User: An arginine on a loop, beside strands bearing several tryptophans, marks this site on a cellulose binding domain-containing protein from Luedemannella.

The target is: MRHTTIRGLAAAAVAGLAAVSIAPSPAVAATPAITCEYILWAKWRGGFGADIEVRNTGPAISNWVVRWSFDHPTTVVTTWNAVLTQTPDQVATATSVPWNTTLATNALLRFGWSAVAAVTEVPTDLTVNGVPC

The starting minibinder is: SEELVKEILRLYEKNKKAAKEVGEEEEYNDLSKVKKQFRQQADKVTEKKLEVLRKALIENYEELKEEKKKMQ

The predicted pose of the binder on its target:
Amino acid sequence: MRHTTIRGLAAAAVAGLAAVSIAPSPAVAATPAITCEYILWAKWRGGFGADIEVRNTGPAISNWVVRWSFDHPTTVVTTWNAVLTQTPDQVATATSVPWNTTLATNALLRFGWSAVAAVTEVPTDLTVNGVPC
Amino acid sequence: SEELVKEILRLYEKNKKAAKEVGEEEEYNDLSKVKKQFRQQADKVTEKKLEVLRKALIENYEELKEEKKKMQ
Repeated sequence: MRHTTIRGLAAAAVAGLAAVSIAPSPAVAATPAITCEYILWAKWRGGFGADIEVRNTGPAISNWVVRWSFDHPTTVVTTWNAVLTQTPDQVATATSVPWNTTLATNALLRFGWSAVAAVTEVPTDLTVNGVPC
Repeated sequence: SEELVKEILRLYEKNKKAAKEVGEEEEYNDLSKVKKQFRQQADKVTEKKLEVLRKALIENYEELKEEKKKMQ
């Protein structure tokens, strides 16, 4: 019966299909310079409030752009500490306001919004200046 | 402010009760979690977030009352 040795197969059936050696990137165990936290601080019928907190331990960045997608139809109503825009396909972009255009080394950025939405989930595609966080 | 937090907690309870009457109770976070979150943030949370939530809870309650009327 089997030598269903499919086991180690994960290597053969799953990993082997994509003959891609992405894993051997230089495995530097470095803490990412930019990290993000999505904070769903309130959810009610038909709406929610959320913040994104960005921490920078790398070189200072200026004119930051944070981008994510909402998984469900969402209309932003109120924002603070950022200019938010969104496309019809639910991609949201946050950019700086005059008092937070630079995110210095070891600094924290926090902006947020309230929105109309029947359902909301935590985004999985946040980026800062195109870099996943 | 402490008075605003107390008002928000009362509004939240009214909303949860009204939502139950239209079959939507599970759409609301557990009240104890909401209390903890706002008490932990009351010193650092801007008055703006509290006012946004207060306004939203008032408007949501009115919508739930109207929905109940349509069910009758």

Expert: All structures and binding changes here are computed, not measured. Replacements are in the binder, and the partners they touch are the target's. Each mutant is compared with the baseline, the best design so far.

User: Glu63 forms a salt bridge with target Arg45. Is E63R predicted to bind better?

Expert: No, predicted worse, with no reliable pose. An attraction probably becomes a repulsion.

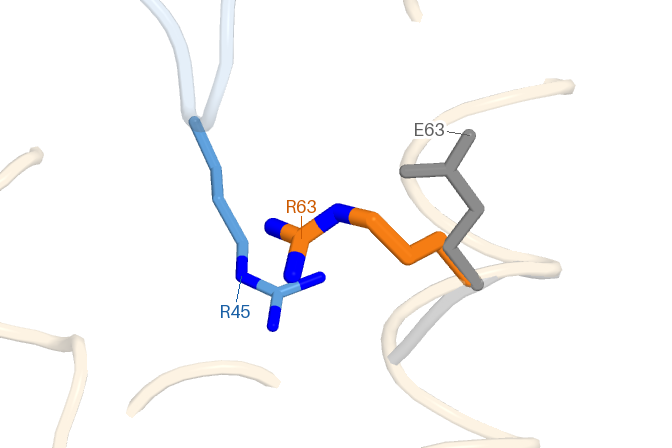
E63R near target Arg45, with the old side chain gray, the new one orange and target residues blue. Each close-up shows one of several predicted models, with close polar atoms joined by dashes; a bond that most other predictions lack is treated as absent in the text.

User: Tyr28 rests against Trp44 and Arg45; Ala56 has no steady partner. Does Y28R/A56L improve binding?

Expert: No, predicted binding falls and the pose is uncertain. Trading a ring for positive charge near Arg45 may hurt, but neither replacement is isolated.

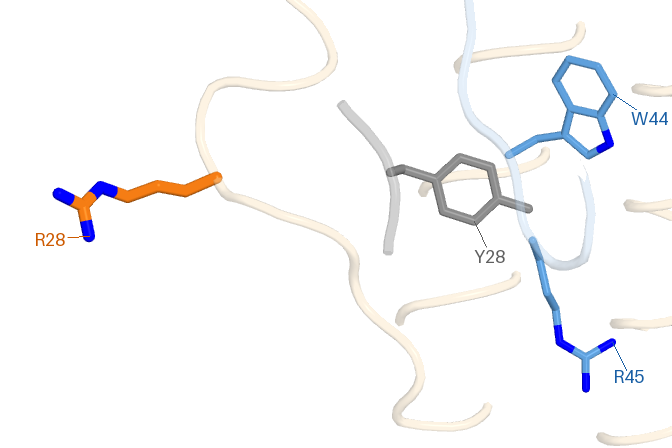
Y28R with target Trp44 and Arg45.

User: Gln37, in helix 2, lies against Trp41. Explain what Q37R does.

Expert: It impairs predicted binding, leaving no dependable pose. A long, charged side chain may suit this aromatic patch poorly.

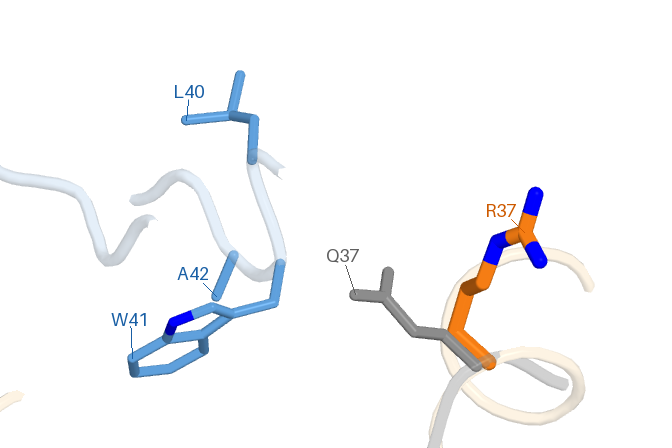
Q37R with target Leu40, Trp41 and Ala42.

User: Gln41 grazes Arg110, and Glu63 pairs with Arg45. Rate Q41N/E63R.

Expert: Most likely harmful, by prediction, with the placement unresolved. E63R alone also loses, so this says little about Asn41.

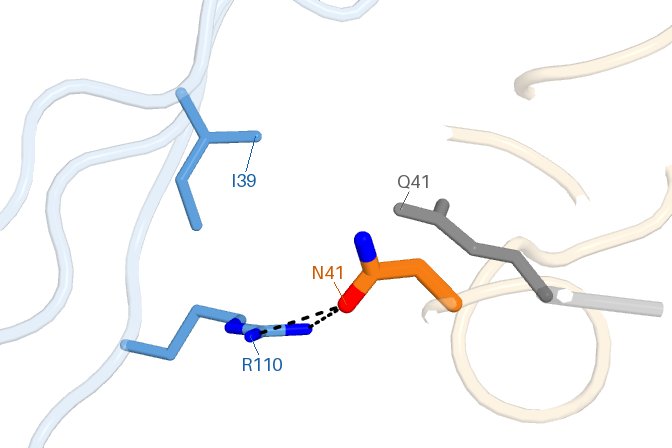
Q41N with target Ile39 and Arg110.

User: Leu53, in helix 3, sits against Trp44. L53E: gain, loss or wash?

Expert: A predicted loss, without a trustworthy pose. Burying a carboxylate against tryptophan is probably costly.

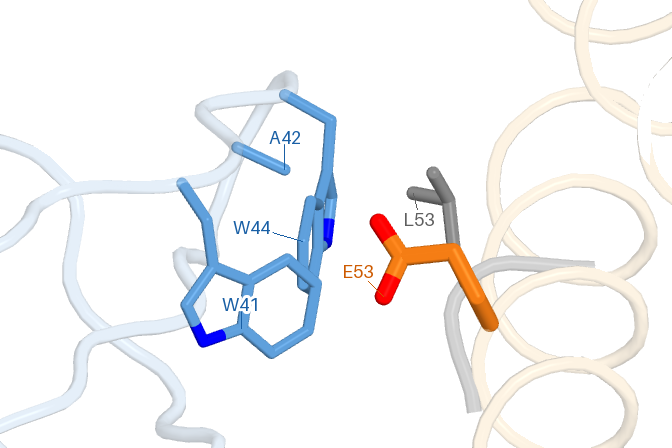
L53E with target Trp41, Ala42 and Trp44.

User: Gln41 brushes Arg110, and Val52 brushes Thr78. Is Q41W/V52N the better binder?

Expert: No, predicted worse, and its position is unclear. Added bulk at 41 or polarity at 52 could be responsible.

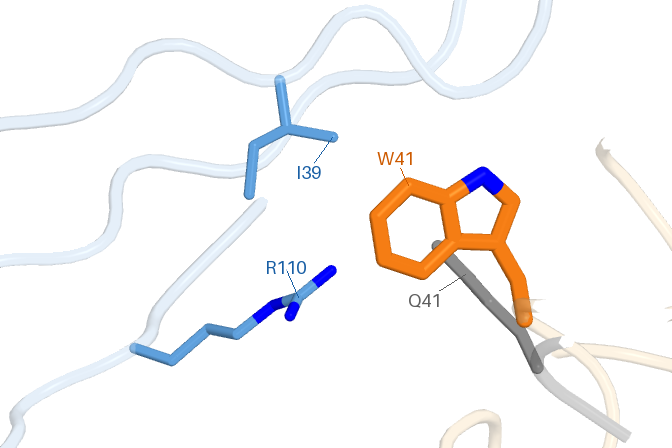
Q41W with target Ile39 and Arg110.

User: Gln37 touches Trp41, Lys49 touches Trp80, and Asn60 touches Arg45. Does Q37Y/K49M/N60Y help?

Expert: No, modelled binding drops, with no settled pose. Three contacts change together, so none can be singled out.

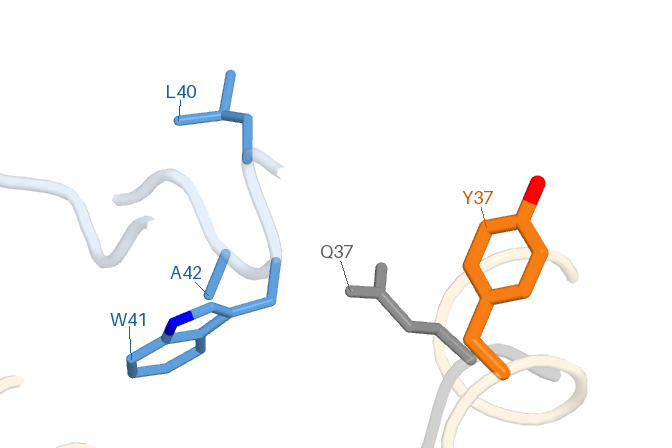
Q37Y with target Leu40, Trp41 and Ala42.

User: Lys49 leans on Trp80, while Val52 just reaches Thr78. What does K49R/V52E do?

Expert: It weakens predicted binding and leaves the pose in doubt. Arginine keeps the charge at 49, so the new acid at 52 is a plausible but unproven cause.

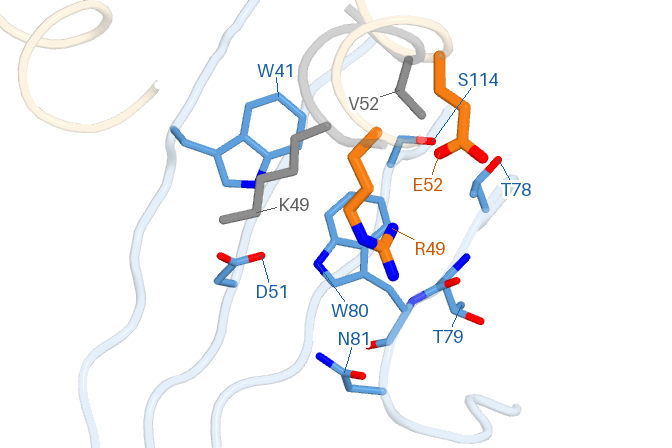
K49R/V52E with target Trp41, Asp51, Thr78 and Trp80.

User: Tyr28 contacts Trp44 and Arg45, Asn29 skims Lys43, and Gln41 skims Arg110. Rate Y28Q/N29E/Q41Y.

Expert: Harmful, most likely, and the prediction cannot place it reliably. Both mutants lacking Tyr28 lose, hinting that its ring matters, though both carry other replacements.

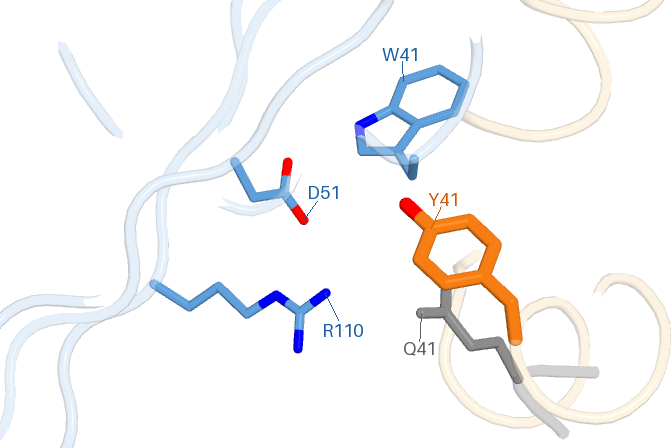
Q41Y with target Trp41, Asp51 and Arg110.

User: Back to Gln37, against Trp41. Q37M: gain, loss or wash?

Expert: A predicted gain, making it the baseline. Met37 keeps the Trp41 contact; binder Val52 now meets Trp44, while Tyr28 leaves Arg45. A flexible, nonpolar side chain probably suits the indole ring better than glutamine or arginine.

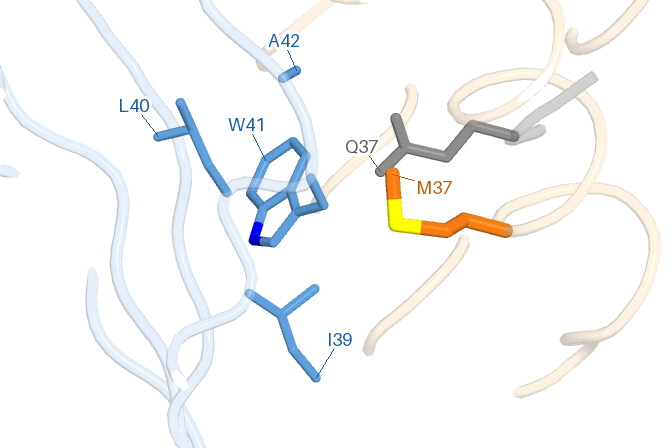
Q37M with target Ile39, Leu40, Trp41 and Ala42.

User: Asp30, in a loop, has no steady partner. Is D30S predicted to be better?

Expert: Yes, predicted better, and it is carried forward. Ser30 has no steady partner either, so contacts do not explain the gain.

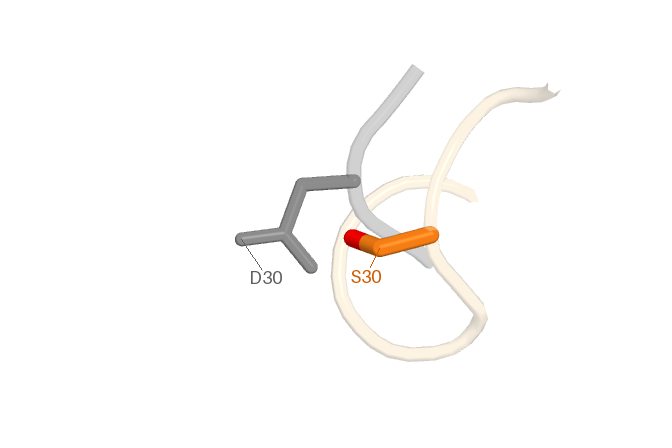
D30S, with no target residue close enough to draw.

User: Glu27 grazes Lys43 and Trp44, Gln41 grazes Asp51 and Arg110, and Glu67 pairs with Arg45. Does E27Q/Q41Y/E67D improve binding?

Expert: Yes, predicted binding rises, and all three enter the baseline. Gln27 lies against Arg45 and hydrogen-bonds to the Gly46 backbone. Tyr41 touches Ile39 and hydrogen-bonds to target Glu37, while Asp67 keeps the salt bridge.

Elsewhere in the binder, Tyr28 gains a hydrogen bond to the Arg45 backbone, Asn29 leaves Ala42, and Lys49 moves away from the like-charged Arg110. The new hydrogen bonds may help, but this mutant cannot apportion credit.

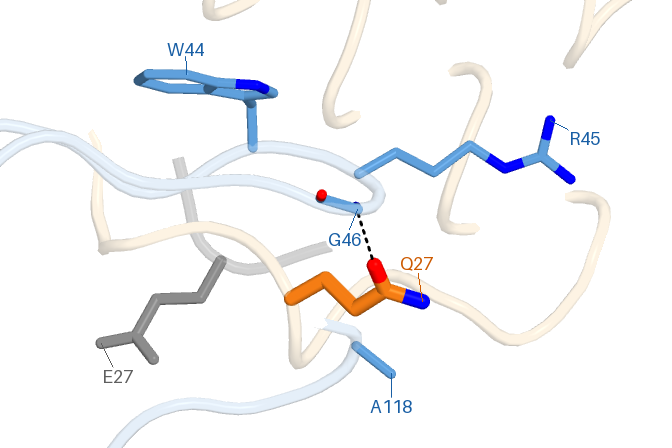
E27Q with target Trp44, Arg45 and Gly46.

User: Lys6, in helix 1, makes no lasting target contact. Explain what K6E does.

Expert: It greatly impairs predicted binding. Glu6 also lacks a partner, yet the pose shifts: binder Gln27 loses its bond to Gly46, and Tyr28 loses both its packing and its bond with Arg45. The charge reversal presumably acts indirectly.

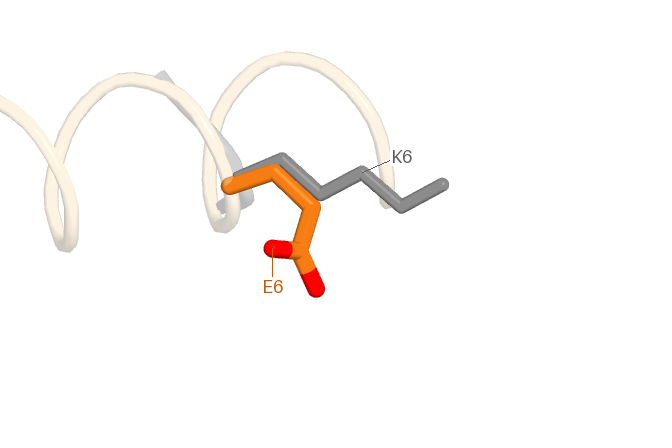
K6E, with no target residue close enough to draw.

User: Val34 has no steady partner; Tyr41 touches Ile39 and bonds to target Glu37. Rate V34L/Y41Q.

Expert: Most likely beneficial, by prediction, and it becomes the baseline. Leu34 reaches Ala42, while the restored Gln41 only brushes Arg110. Binder Lys48 gains contact with Thr78, and Gln27 loses its Gly46 bond. Leucine's longer reach may help, though it is not isolated; Tyr41 appears dispensable.

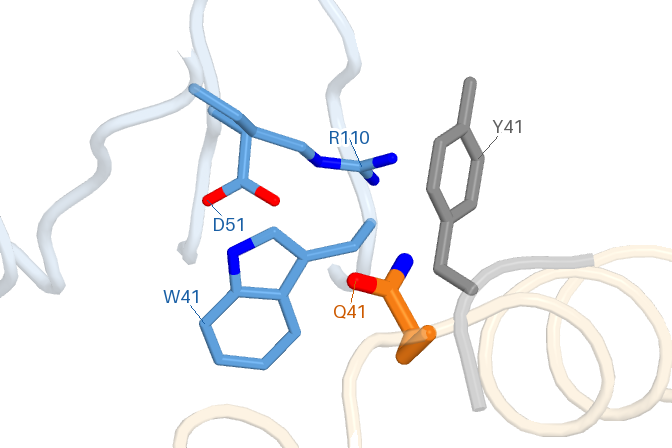
Y41Q with target Trp41, Asp51 and Arg110.

User: Gln27 now shares a backbone-to-backbone hydrogen bond with Trp44, and Glu62 has no steady partner. Q27E/E62K: gain, loss or wash?

Expert: A large predicted loss. Glu27 keeps that bond and Lys62 finds no partner, while binder Lys48 leaves Thr78. These contacts hardly explain so big a drop.

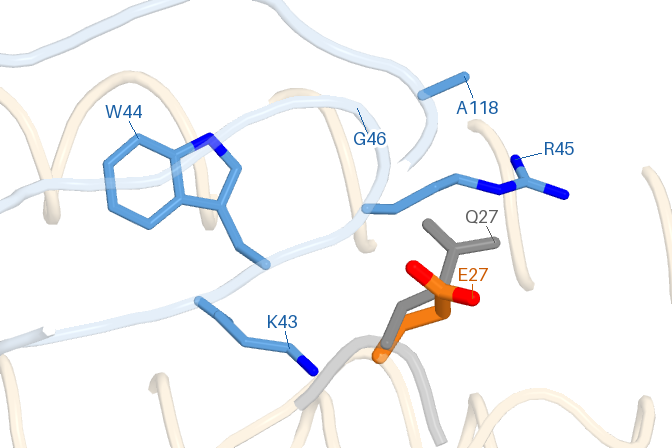
Q27E with target Lys43, Trp44, Arg45 and Gly46.

User: Starting again from Gln27 and its bond to Trp44, is Q27E alone the better binder?

Expert: No, predicted worse, although the backbone bond survives. A neutral amide seems preferred here, even near Arg45. The milder drop suggests that E62K adds harm in the double mutant.

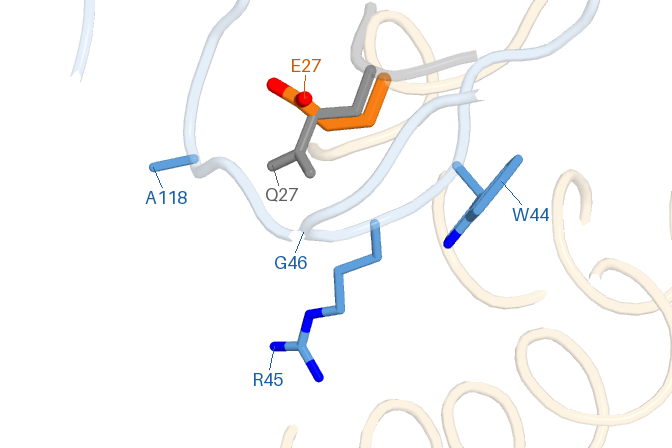
Q27E with target Trp44, Arg45 and Gly46.

User: Glu26 skims Lys43. Leu53 touches Trp41, Ala42 and Trp44, and Asn60 lies against Arg45 and bonds to its backbone. Does E26K/L53M/N60L help?

Expert: No, predicted binding is far worse, and the pose shifts. Lys26 has no steady partner, Met53 keeps only Trp41, and Leu60 moves to Trp44. Binder Val52 gains Trp41 and Glu59 gains Trp44, but Tyr12 and Gln27 lose hydrogen bonds to the target backbone, and Glu24 loses its Arg45 salt bridge. The new packing apparently cannot replace those polar anchors, though no single replacement can be blamed.

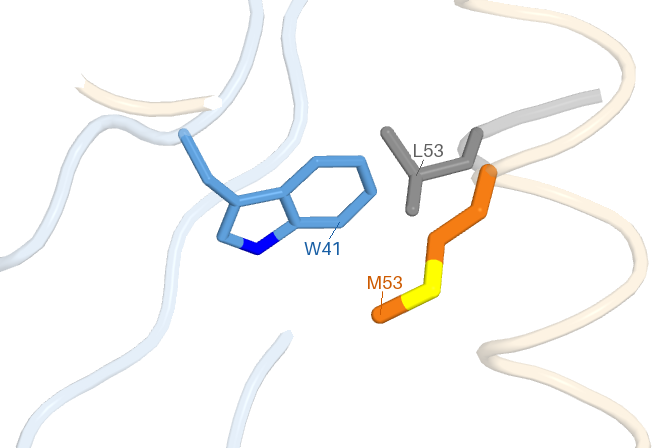
L53M with target Trp41.

User: Glu21, in helix 1, has no steady target contact. What does E21D do?

Expert: It leaves predicted binding about the same, so the baseline stays. Asp21 also lacks a partner, and keeping the charge probably disturbs little.

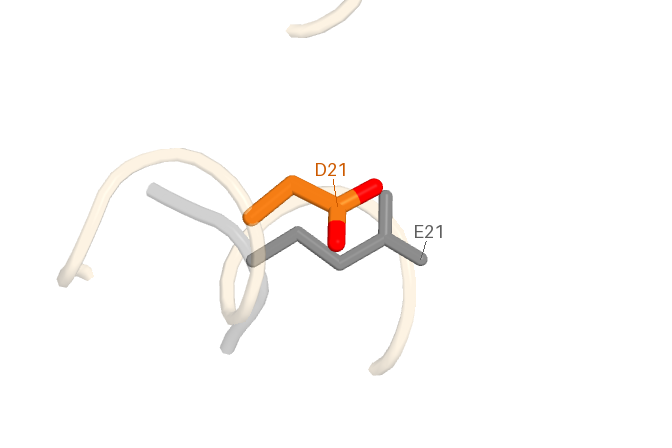
E21D, with no target residue close enough to draw.

User: Which design is best overall?

Expert: The one carrying E27Q/D30S/V34L/Q37M/E67D. It is predicted to bind far better than the start, with a confidently modelled interface.

Its sequence is: SEELVKEILRLYEKNKKAAKEVGEEEQYNSLSKLKKMFRQQADKVTEKKLEVLRKALIENYEELKEDKKKMQ

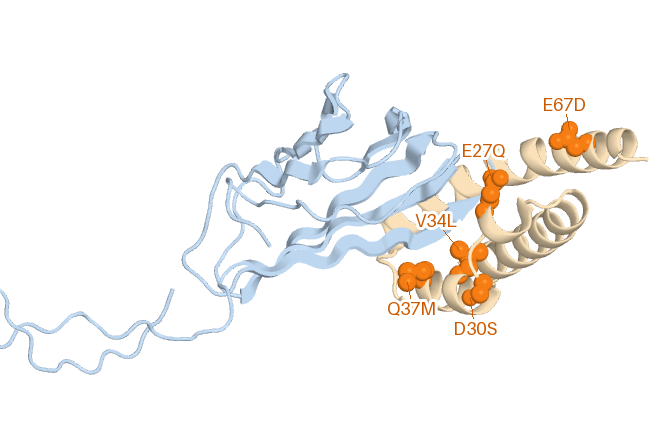
The final complex, with the target pale blue, the binder pale orange and side chains differing from the start as orange spheres.

User: What does this target want from a binder?

Expert: The predictions favor acids around target Arg45, supplied by binder Glu24, Glu63 and Asp67, with Tyr28, Asn60 and Leu64 nestled alongside it.

They favor nonpolar cover for target Trp41, Ala42 and Trp44, from binder Leu34, Met37, Phe38, Val52, Leu53 and Ala56. Binder Val45, Lys48 and Lys49 cover Trp80, and Lys49 also pairs with target Asp51.

The target backbone from Lys43 to Arg45 takes hydrogen bonds from binder Tyr12, Gln27, Tyr28, Asn29 and Asn60. Away from the contacts, serine is favored over aspartate at binder position 30.

The predictions disfavor arginine at binder positions 37 and 63, and glutamate at 27 and 53. Charge reversals outside the interface also call for caution, at position 6 and probably at 62.